# A nanobody against the CapF C-terminal domain

The surface this nanobody covers is a patchwork of strands, loops and a short stretch of helix, with charged side chains set among hydrophobic ones. It belongs to a capsular polysaccharide assembling protein CapF C-terminal domain-containing protein from Bacteroidota.

Target sequence: MKITPLDSFSRDDRGYISEYTHERTGQHLIVFSKAGAVRGGHYHKGLSPSKDPEITILLSGTCTFTWRLAGELDSQSAQVVAPARVEVPPGVWHALYADTDTSFIEMNSLDEHVADTFYEE

Starting nanobody: QVQLVESGGGLVQAGGSLRLSCAASGFTYKVWRMEWYRQAPGKEREGLSFIFKSGHGTRYADSVKGRFTISRDNAKNTVYLQMNSLKPEDTAVYYCNVETQENIFWFDLYWGQGTQVTVSA

Structure prediction before any mutation:
């Protein structure tokens, strides 16, 4: 699990501008979650190249990422403040708690996501 | 509405035993993973144990392994924590947590209100 804050070229009380590297072509998901909503609760096996690793760009808001090796007890958590890049390796169960309203891009298509999503037993 | 009701906390002398219960109700989906956590004053919340609906995949934190036993009654969607050989260090608020999946897009996470366990020297 790798969390990388993105540098801002411009930041004041009106907003900010940041860059991210577009490493993948094709369709990407745009995901909006209201504060209090939780996403994830699953892991990927890397059957799709876009899930080895999964790449998420948090565009706005703050979320708490919780992760563990799938089927294990010990979880880790970190608060992630936009803008940020998050990499999730295969075999890592993860959940995203929206601390505020959040928006993110996930660098995979919906079909890739559906085909490579697994739940703990 | 979804409810988690913890019970069985209280005051006990060192070396004693307690059995905590967490009853889950109001779910329209299978409950996949039920967990026990604790939080002592001034400390981070600690994951203690989990159990899947199947009864498989149980794990224990090193701090409680051999002393605490998790079990569940699937007919009642109730998880138990049998706590033996209690130590003053076990003094904390004990929480249950339920992780379940509504669908591929939404993860549901529910917390109980907690039950106090106090172990006197």
């Amino acid at each position: 699990m790798k969390i990388t804050p993105l540098d801002s070229f411009s930041r004041d009380d009106r907003g900010y501008i940041s860059e991210y590297t577009h490493e993948r072509t094709g369709q990407h998901l745009i995901v909006f979650s209201k504060a209090g909503a939780v996403r994830g609760g699953h892991y990927h096996k890397g059957l799709s190249p876009s899930k080895d690793p999964e790449i998420t760009i948090l565009l706005s808001g703050t979320c708490t990422f919780t992760w563990r090796l799938a089927g294990e007890l010990d979880s880790q958590s970190a608060q992630v403040v936009a803008p940020a890049r998050v990499e999730v390796p295969p075999g890592v169960w993860h959940a995203l708690y929206a601390d505020t309203d959040t928006s993110f891009i996930e660098m995979n298509s919906l079909d890739e996501h559906v085909a490579d999503t697994f739940y703990e037993e | 509405q979804v409810q988690l009701v913890e019970s069985g906390g209280g005051l006990v002398q060192a070396g004693g035993s307690l059995r905590l219960s967490c009853a889950a109700s109001g779910f329209t989906y299978k409950v996949w993973r039920m967990e026990w956590y604790r939080q002592a004053p001034g400390k981070e919340r600690e994951g203690l144990s989990f159990i899947f609906k199947s009864g498989h995949g149980t794990r224990y934190a090193d701090s409680v392994k051999g002393r605490f036993t998790i079990s569940r009654d699937n007919a009642k969607n109730t998880v138990y924590l049998q706590m033996n050989s209690l130590k003053p260090e076990d003094t904390a608020v004990y929480y249950c947590n339920v992780e379940t999946q509504e669908n591929i897009f939404w993860f549901d996470l529910y917390w109980g209100q907690g039950t106090q366990v106090t172990v006197s020297a």

Numbering is sequential along each chain and follows no antibody scheme. The binder's CDR3 lies along target residues A37 to G41 and reaches the target's W93 and the helix carrying L110 and V114. CDR1 and CDR2 face a charged region around the target's R68, E72 and E120.

Every structure and outcome here is predicted by computation, and none is measured. Each trial makes one mutation in the template, meaning the best binder design so far.

## CDR3 across the strands and helix

What does W to D at position 106 do? It is predicted to impair binding. The binder's tryptophan rests against the target's A37 and R39, whereas the aspartate variant cannot be placed on the target with confidence. Aspartate could pair with arginine, but it probably cannot replace the broad ring surface.

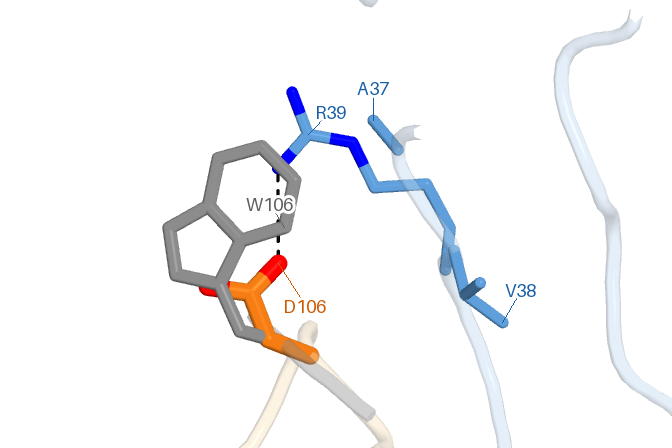
W to D at binder position 106 beside target A37, V38 and R39, with the old side chain gray, the new one orange and target residues blue. Dashes in these pictures mark polar contacts in a single prediction; the text follows the consensus of the predictions, so the two can differ.

How does E to D at position 99 fare? This mutation, too, is predicted to impair binding. The template's glutamate forms a salt bridge with target R68 and lies against target W93, while the variant has no reliable bound arrangement. Aspartate keeps the charge but is one carbon shorter, so reach may matter.

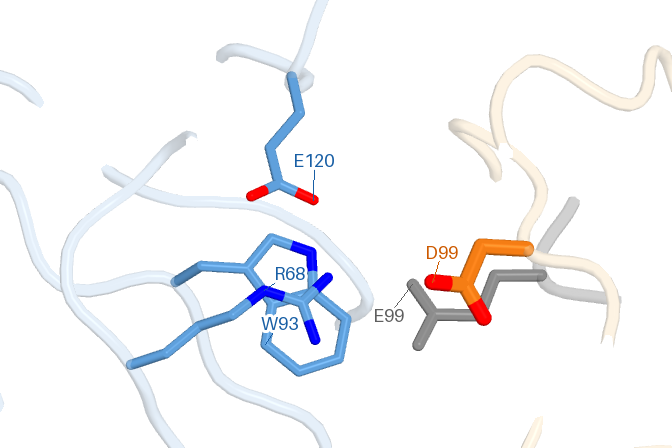
E to D at binder position 99, laid onto the earlier design's pose, with target R68, W93 and E120.

What about I to P at position 104? The prediction is impaired binding. Isoleucine contacts the target's V114 and T117, and the proline variant's placement is uncertain. Proline changes the side chain's shape and restricts the backbone, and either could disturb the fit.

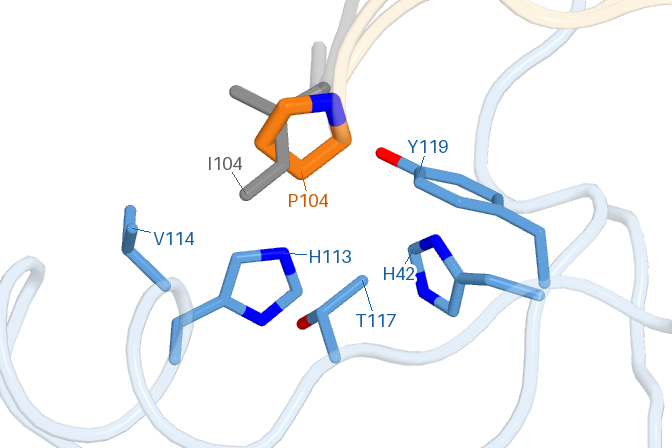
I to P at binder position 104, near target H113, V114, T117 and Y119.

## CDR2 and the acidic loops

What follows from F to Q at position 52? Predicted binding is about the same, so the template keeps phenylalanine. Both side chains lie against the target's E120 and E121, and in the variant the binder's F50 also reaches target G71. An aromatic ring appears dispensable beside these glutamates.

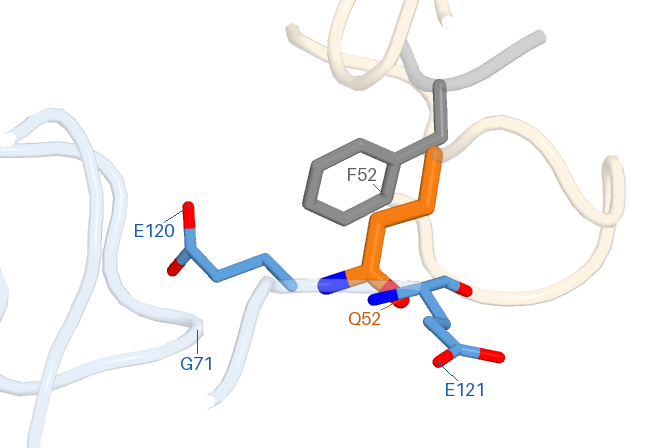
F to Q at binder position 52, with target G71, E120 and E121.

And nearby, F to Y at position 50? It is predicted to impair binding. Phenylalanine sits against the target's E72 and L73, but tyrosine yields no trustworthy model of the complex. The added hydroxyl may be hard to accommodate against this loop, although no new contacts are available to confirm that.

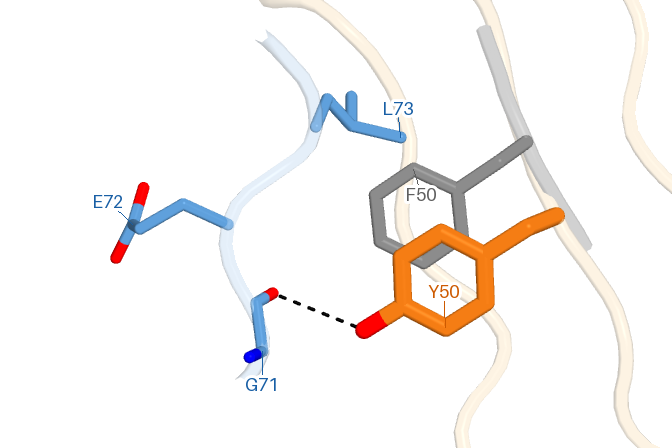
F to Y at binder position 50, with target G71, E72 and L73.

## Along the CDR3 loop

How does the interface respond to N to D at position 103? Binding is predicted to stay much as it is, and the mutation is not kept. Asparagine has no consistent partner, and aspartate only grazes target Y119. Elsewhere, binder F50 and F52 meet target G71, and binder S54 hydrogen-bonds to the backbone of target E121, without evident benefit.

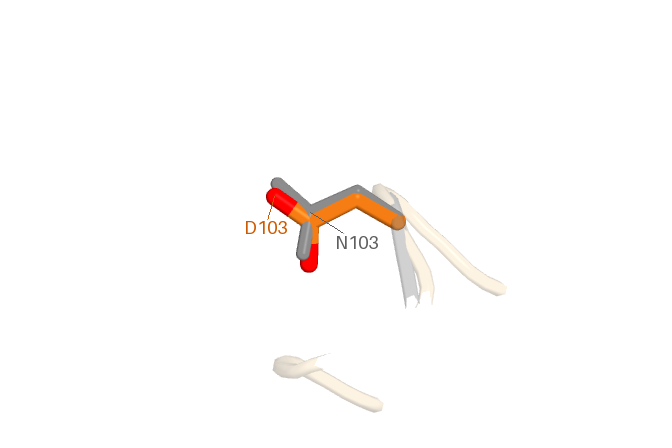
N to D at binder position 103, with no target residue close enough to be drawn.

What happens with F to M at position 107? It is predicted to improve binding greatly, and this variant becomes the template. Both residues make a backbone-to-backbone hydrogen bond with target V38 and nestle against the target's V38, G40, G41 and W93. Methionine gives up contact with target A95, while binder Q101 gains a hydrogen bond to the backbone of target G41. Glycines leave their backbone exposed, and a slim, flexible side chain may let CDR3 settle against it more comfortably than a rigid ring does.

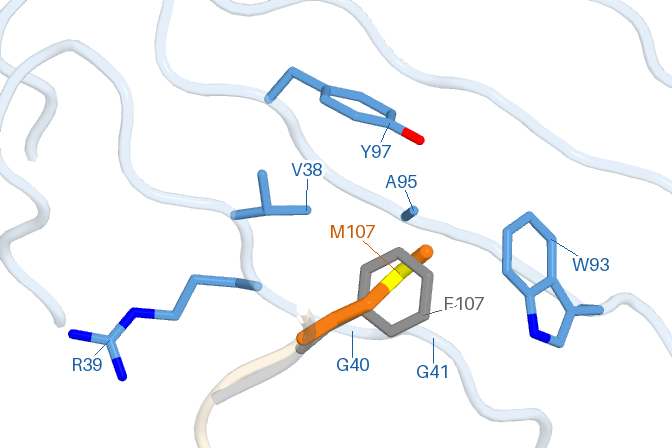
F to M at binder position 107, among target V38, G40, G41, W93 and A95.

Where does F to Y at position 105 lead? Predicted binding is essentially unchanged, and phenylalanine stays. The backbone hydrogen bond to target R39 survives, contact with target L110 goes, and binder M107 picks up target A95. The L110 contact therefore seems not to be critical.

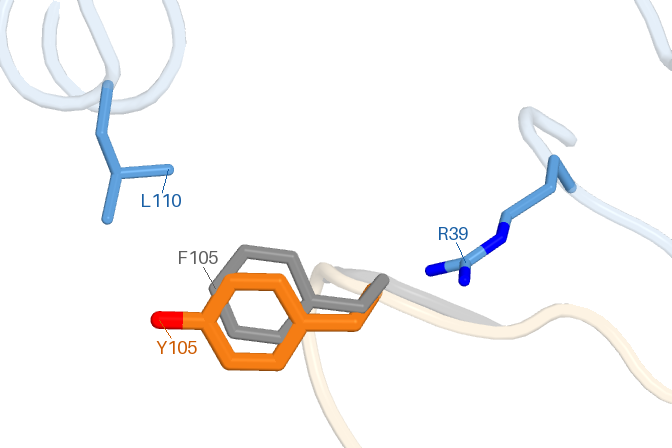
F to Y at binder position 105, with target R39 and L110.

What comes of I to D at position 104? It is predicted to impair binding severely. Isoleucine meets the target's V114 and T117, but the aspartate variant finds no dependable placement. A charged group is probably a poor substitute for hydrocarbon beside valine, since it would shed water without gaining an opposite charge.

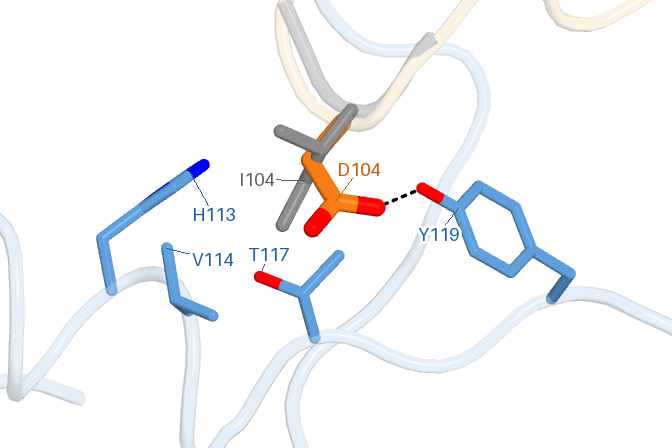
I to D at binder position 104, near target H113, V114, T117 and Y119.

## The framework beside CDR2

What is the effect of S to I at position 49? The mutation is predicted to impair binding. Either residue merely brushes target L73. Farther away, binder E99 loses contact with target W93 and binder M107 gains target A95, so the bulkier framework residue may act indirectly by shifting how the nanobody sits.

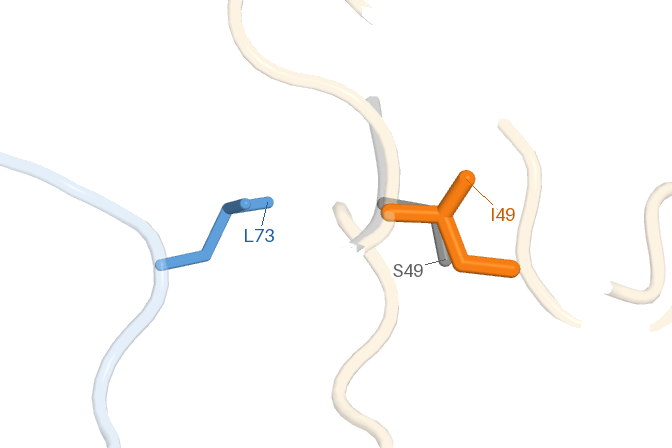
S to I at binder position 49, beside target L73.

## CDR3 at target R39

With methionine now at binder position 107, how does W to D at position 106 fare? Binding is predicted to be greatly impaired. Tryptophan covers the target's A37, V38 and R39, and aspartate trades that coverage for a salt bridge with R39. Binder F105 loses its backbone hydrogen bond to the same arginine, while binder I104 gains backbone hydrogen bonds to target H42 and H113 and leans on the latter. The loop appears to rearrange, and its new polar contacts apparently do not repay the loss of the ring.

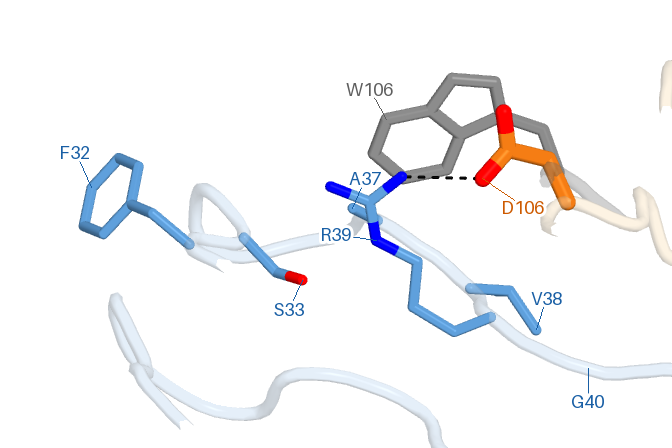
W to D at binder position 106, with target S33, A37, V38 and R39.

## The margins of the interface

What does Y to T at position 29, in CDR1, bring? It is predicted to improve binding, so T29 joins M107 in the template. Neither tyrosine nor threonine has a consistent target partner, and the contacts do not explain the gain. An effect on the shape of CDR1 is only a possibility.

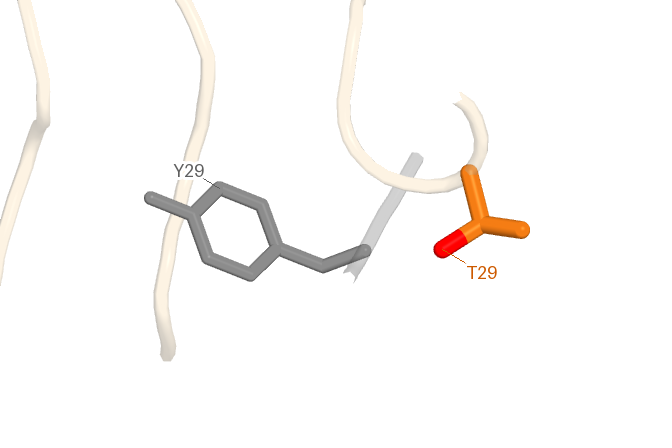
Y to T at binder position 29, with no target residue close enough to be drawn.

How about L to S at position 109, toward the end of CDR3? Here the prediction is impaired binding. Leucine makes no lasting target contact, and serine only skims target Y97, which does little to explain the result. Leucine might support the binder's own loop.

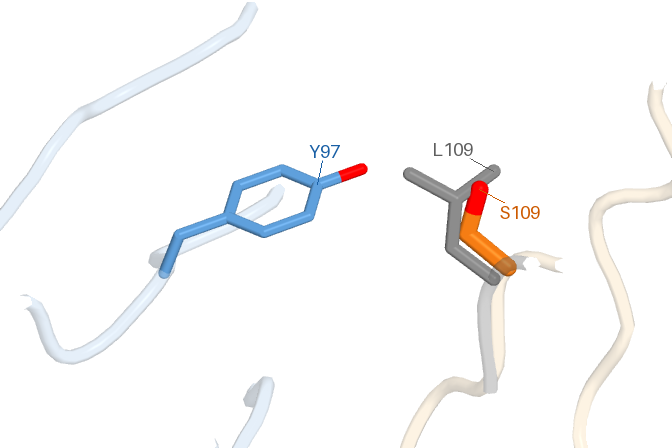
L to S at binder position 109, near target Y97.

## CDR3 around target W93

What does M to F at position 107 do in this template? It is predicted to impair binding sharply. Phenylalanine retains methionine's backbone bond to target V38 and its contacts with target V38, G41 and W93, and adds target G40 and A95. However, binder W106 loses the target's S33 and V38, and binder S54 loses its hydrogen bond to target E121. The ring seems to touch more locally at the expense of the fit elsewhere.

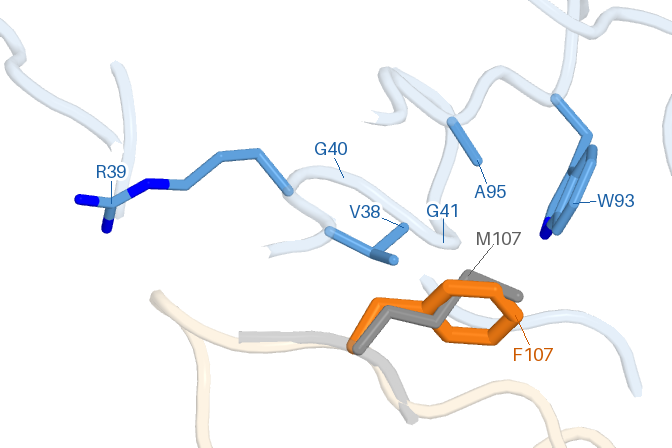
M to F at binder position 107, among target V38, G40, G41, W93 and A95.

And E to D at position 99, in the same template? A large impairment of binding is predicted. Aspartate loses glutamate's salt bridge with target R68 and its contact with target W93, yet remains near the like charge of target E120. Binder S54 also lets go of target E121, and binder W106 of target S33 and V38. The shorter acid seems to keep the repulsion while forfeiting the attraction.

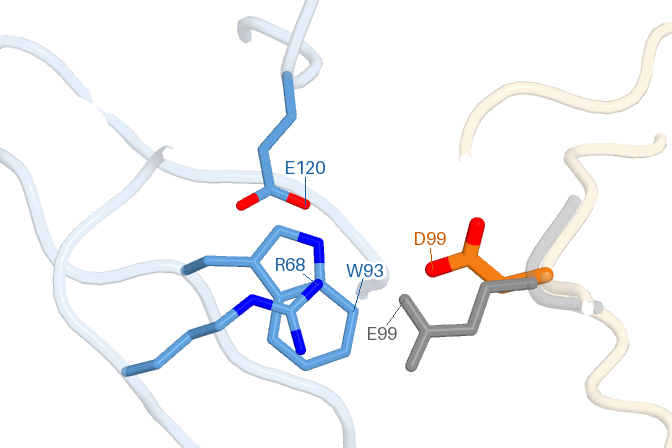
E to D at binder position 99, with target R68, W93 and E120.

## CDR3 against the helix

What happens with the isomer swap I to L at position 104? It is predicted to impair binding. Isoleucine rests on target V114, whereas leucine loses that contact and has only a glancing one with target Y119. The two are similarly hydrophobic, so the place where the side chain branches probably matters.

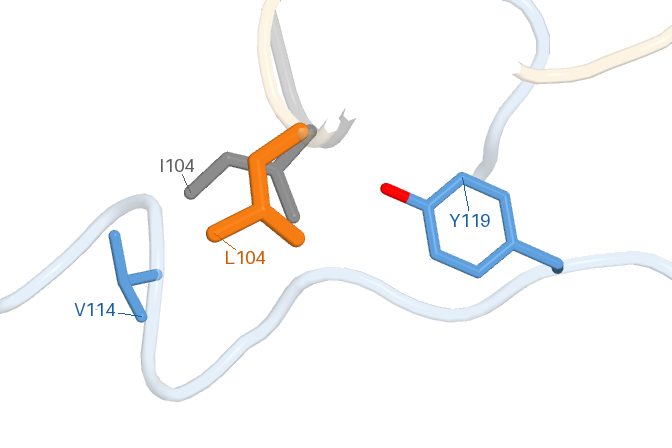
I to L at binder position 104, with target V114 and Y119.

How does this template take I to P at position 104? The mutation is predicted to impair binding greatly. Proline exchanges contact with target V114 for target T117 and makes a backbone hydrogen bond to target H113. Binder F105 moves against target H113 and V114, and binder N103 gains a backbone hydrogen bond to target Y119. Across the interface, binder R33 stops resting on target R68, and binder F50 loses target G71 and E72. A reshaped CDR3 may be pulling the other loops out of position.

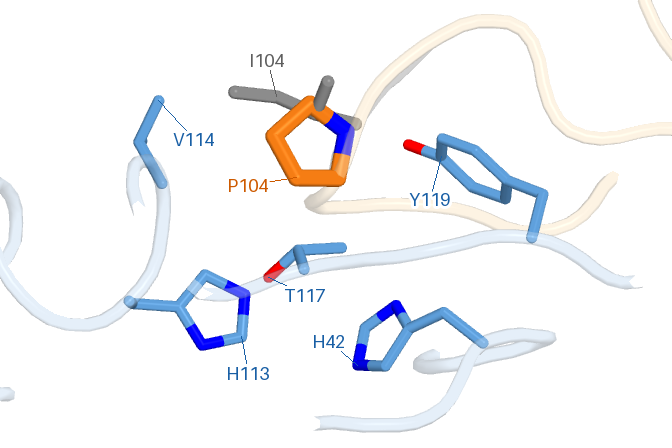
I to P at binder position 104, with target H42, H113, V114, T117 and Y119.

## The whole interface

The best design carries Y to T at position 29 and F to M at position 107. It is predicted to bind far better than the starting nanobody, and its interface is modelled with confidence.

Final nanobody: QVQLVESGGGLVQAGGSLRLSCAASGFTTKVWRMEWYRQAPGKEREGLSFIFKSGHGTRYADSVKGRFTISRDNAKNTVYLQMNSLKPEDTAVYYCNVETQENIFWMDLYWGQGTQVTVSA

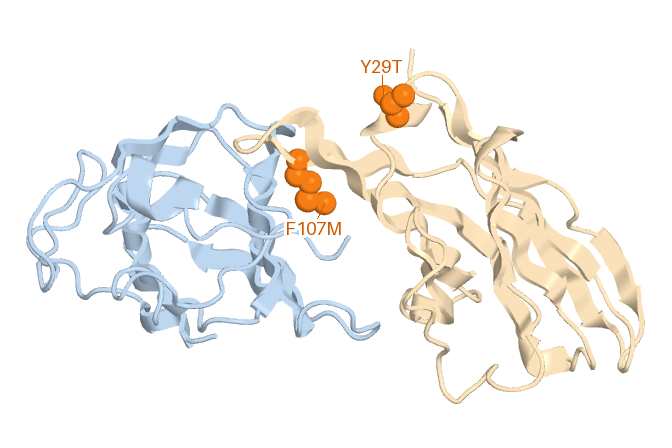
The final complex, with the target pale blue, the binder pale orange and the side chains that differ from the start as orange spheres.

What, then, does this target want? The predictions favor a CDR3 with closely fitted side chains: flexible methionine at 107 against target V38, G41 and W93, broad tryptophan at 106 over target A37 to R39, isoleucine at 104 on target V114, and glutamate at 99, long enough to reach target R68. Beyond CDR3 they favor phenylalanine at 50 against target G71 to L73. Binder R33 and R59 form modelled salt bridges with target E120 and E72, respectively, though no trial tests them.

Binder positions 52, 103 and 105 each tolerate the one alternative tried. At the margins, the predictions prefer threonine at 29, serine at 49 and leucine at 109, for reasons the direct contacts leave open. They argue against phenylalanine at 107, aspartate at 99 or 106, tyrosine at 50, and proline, aspartate or leucine at 104. On this surface, they favor preserving the fit of the whole loop over adding a local contact or charge pair.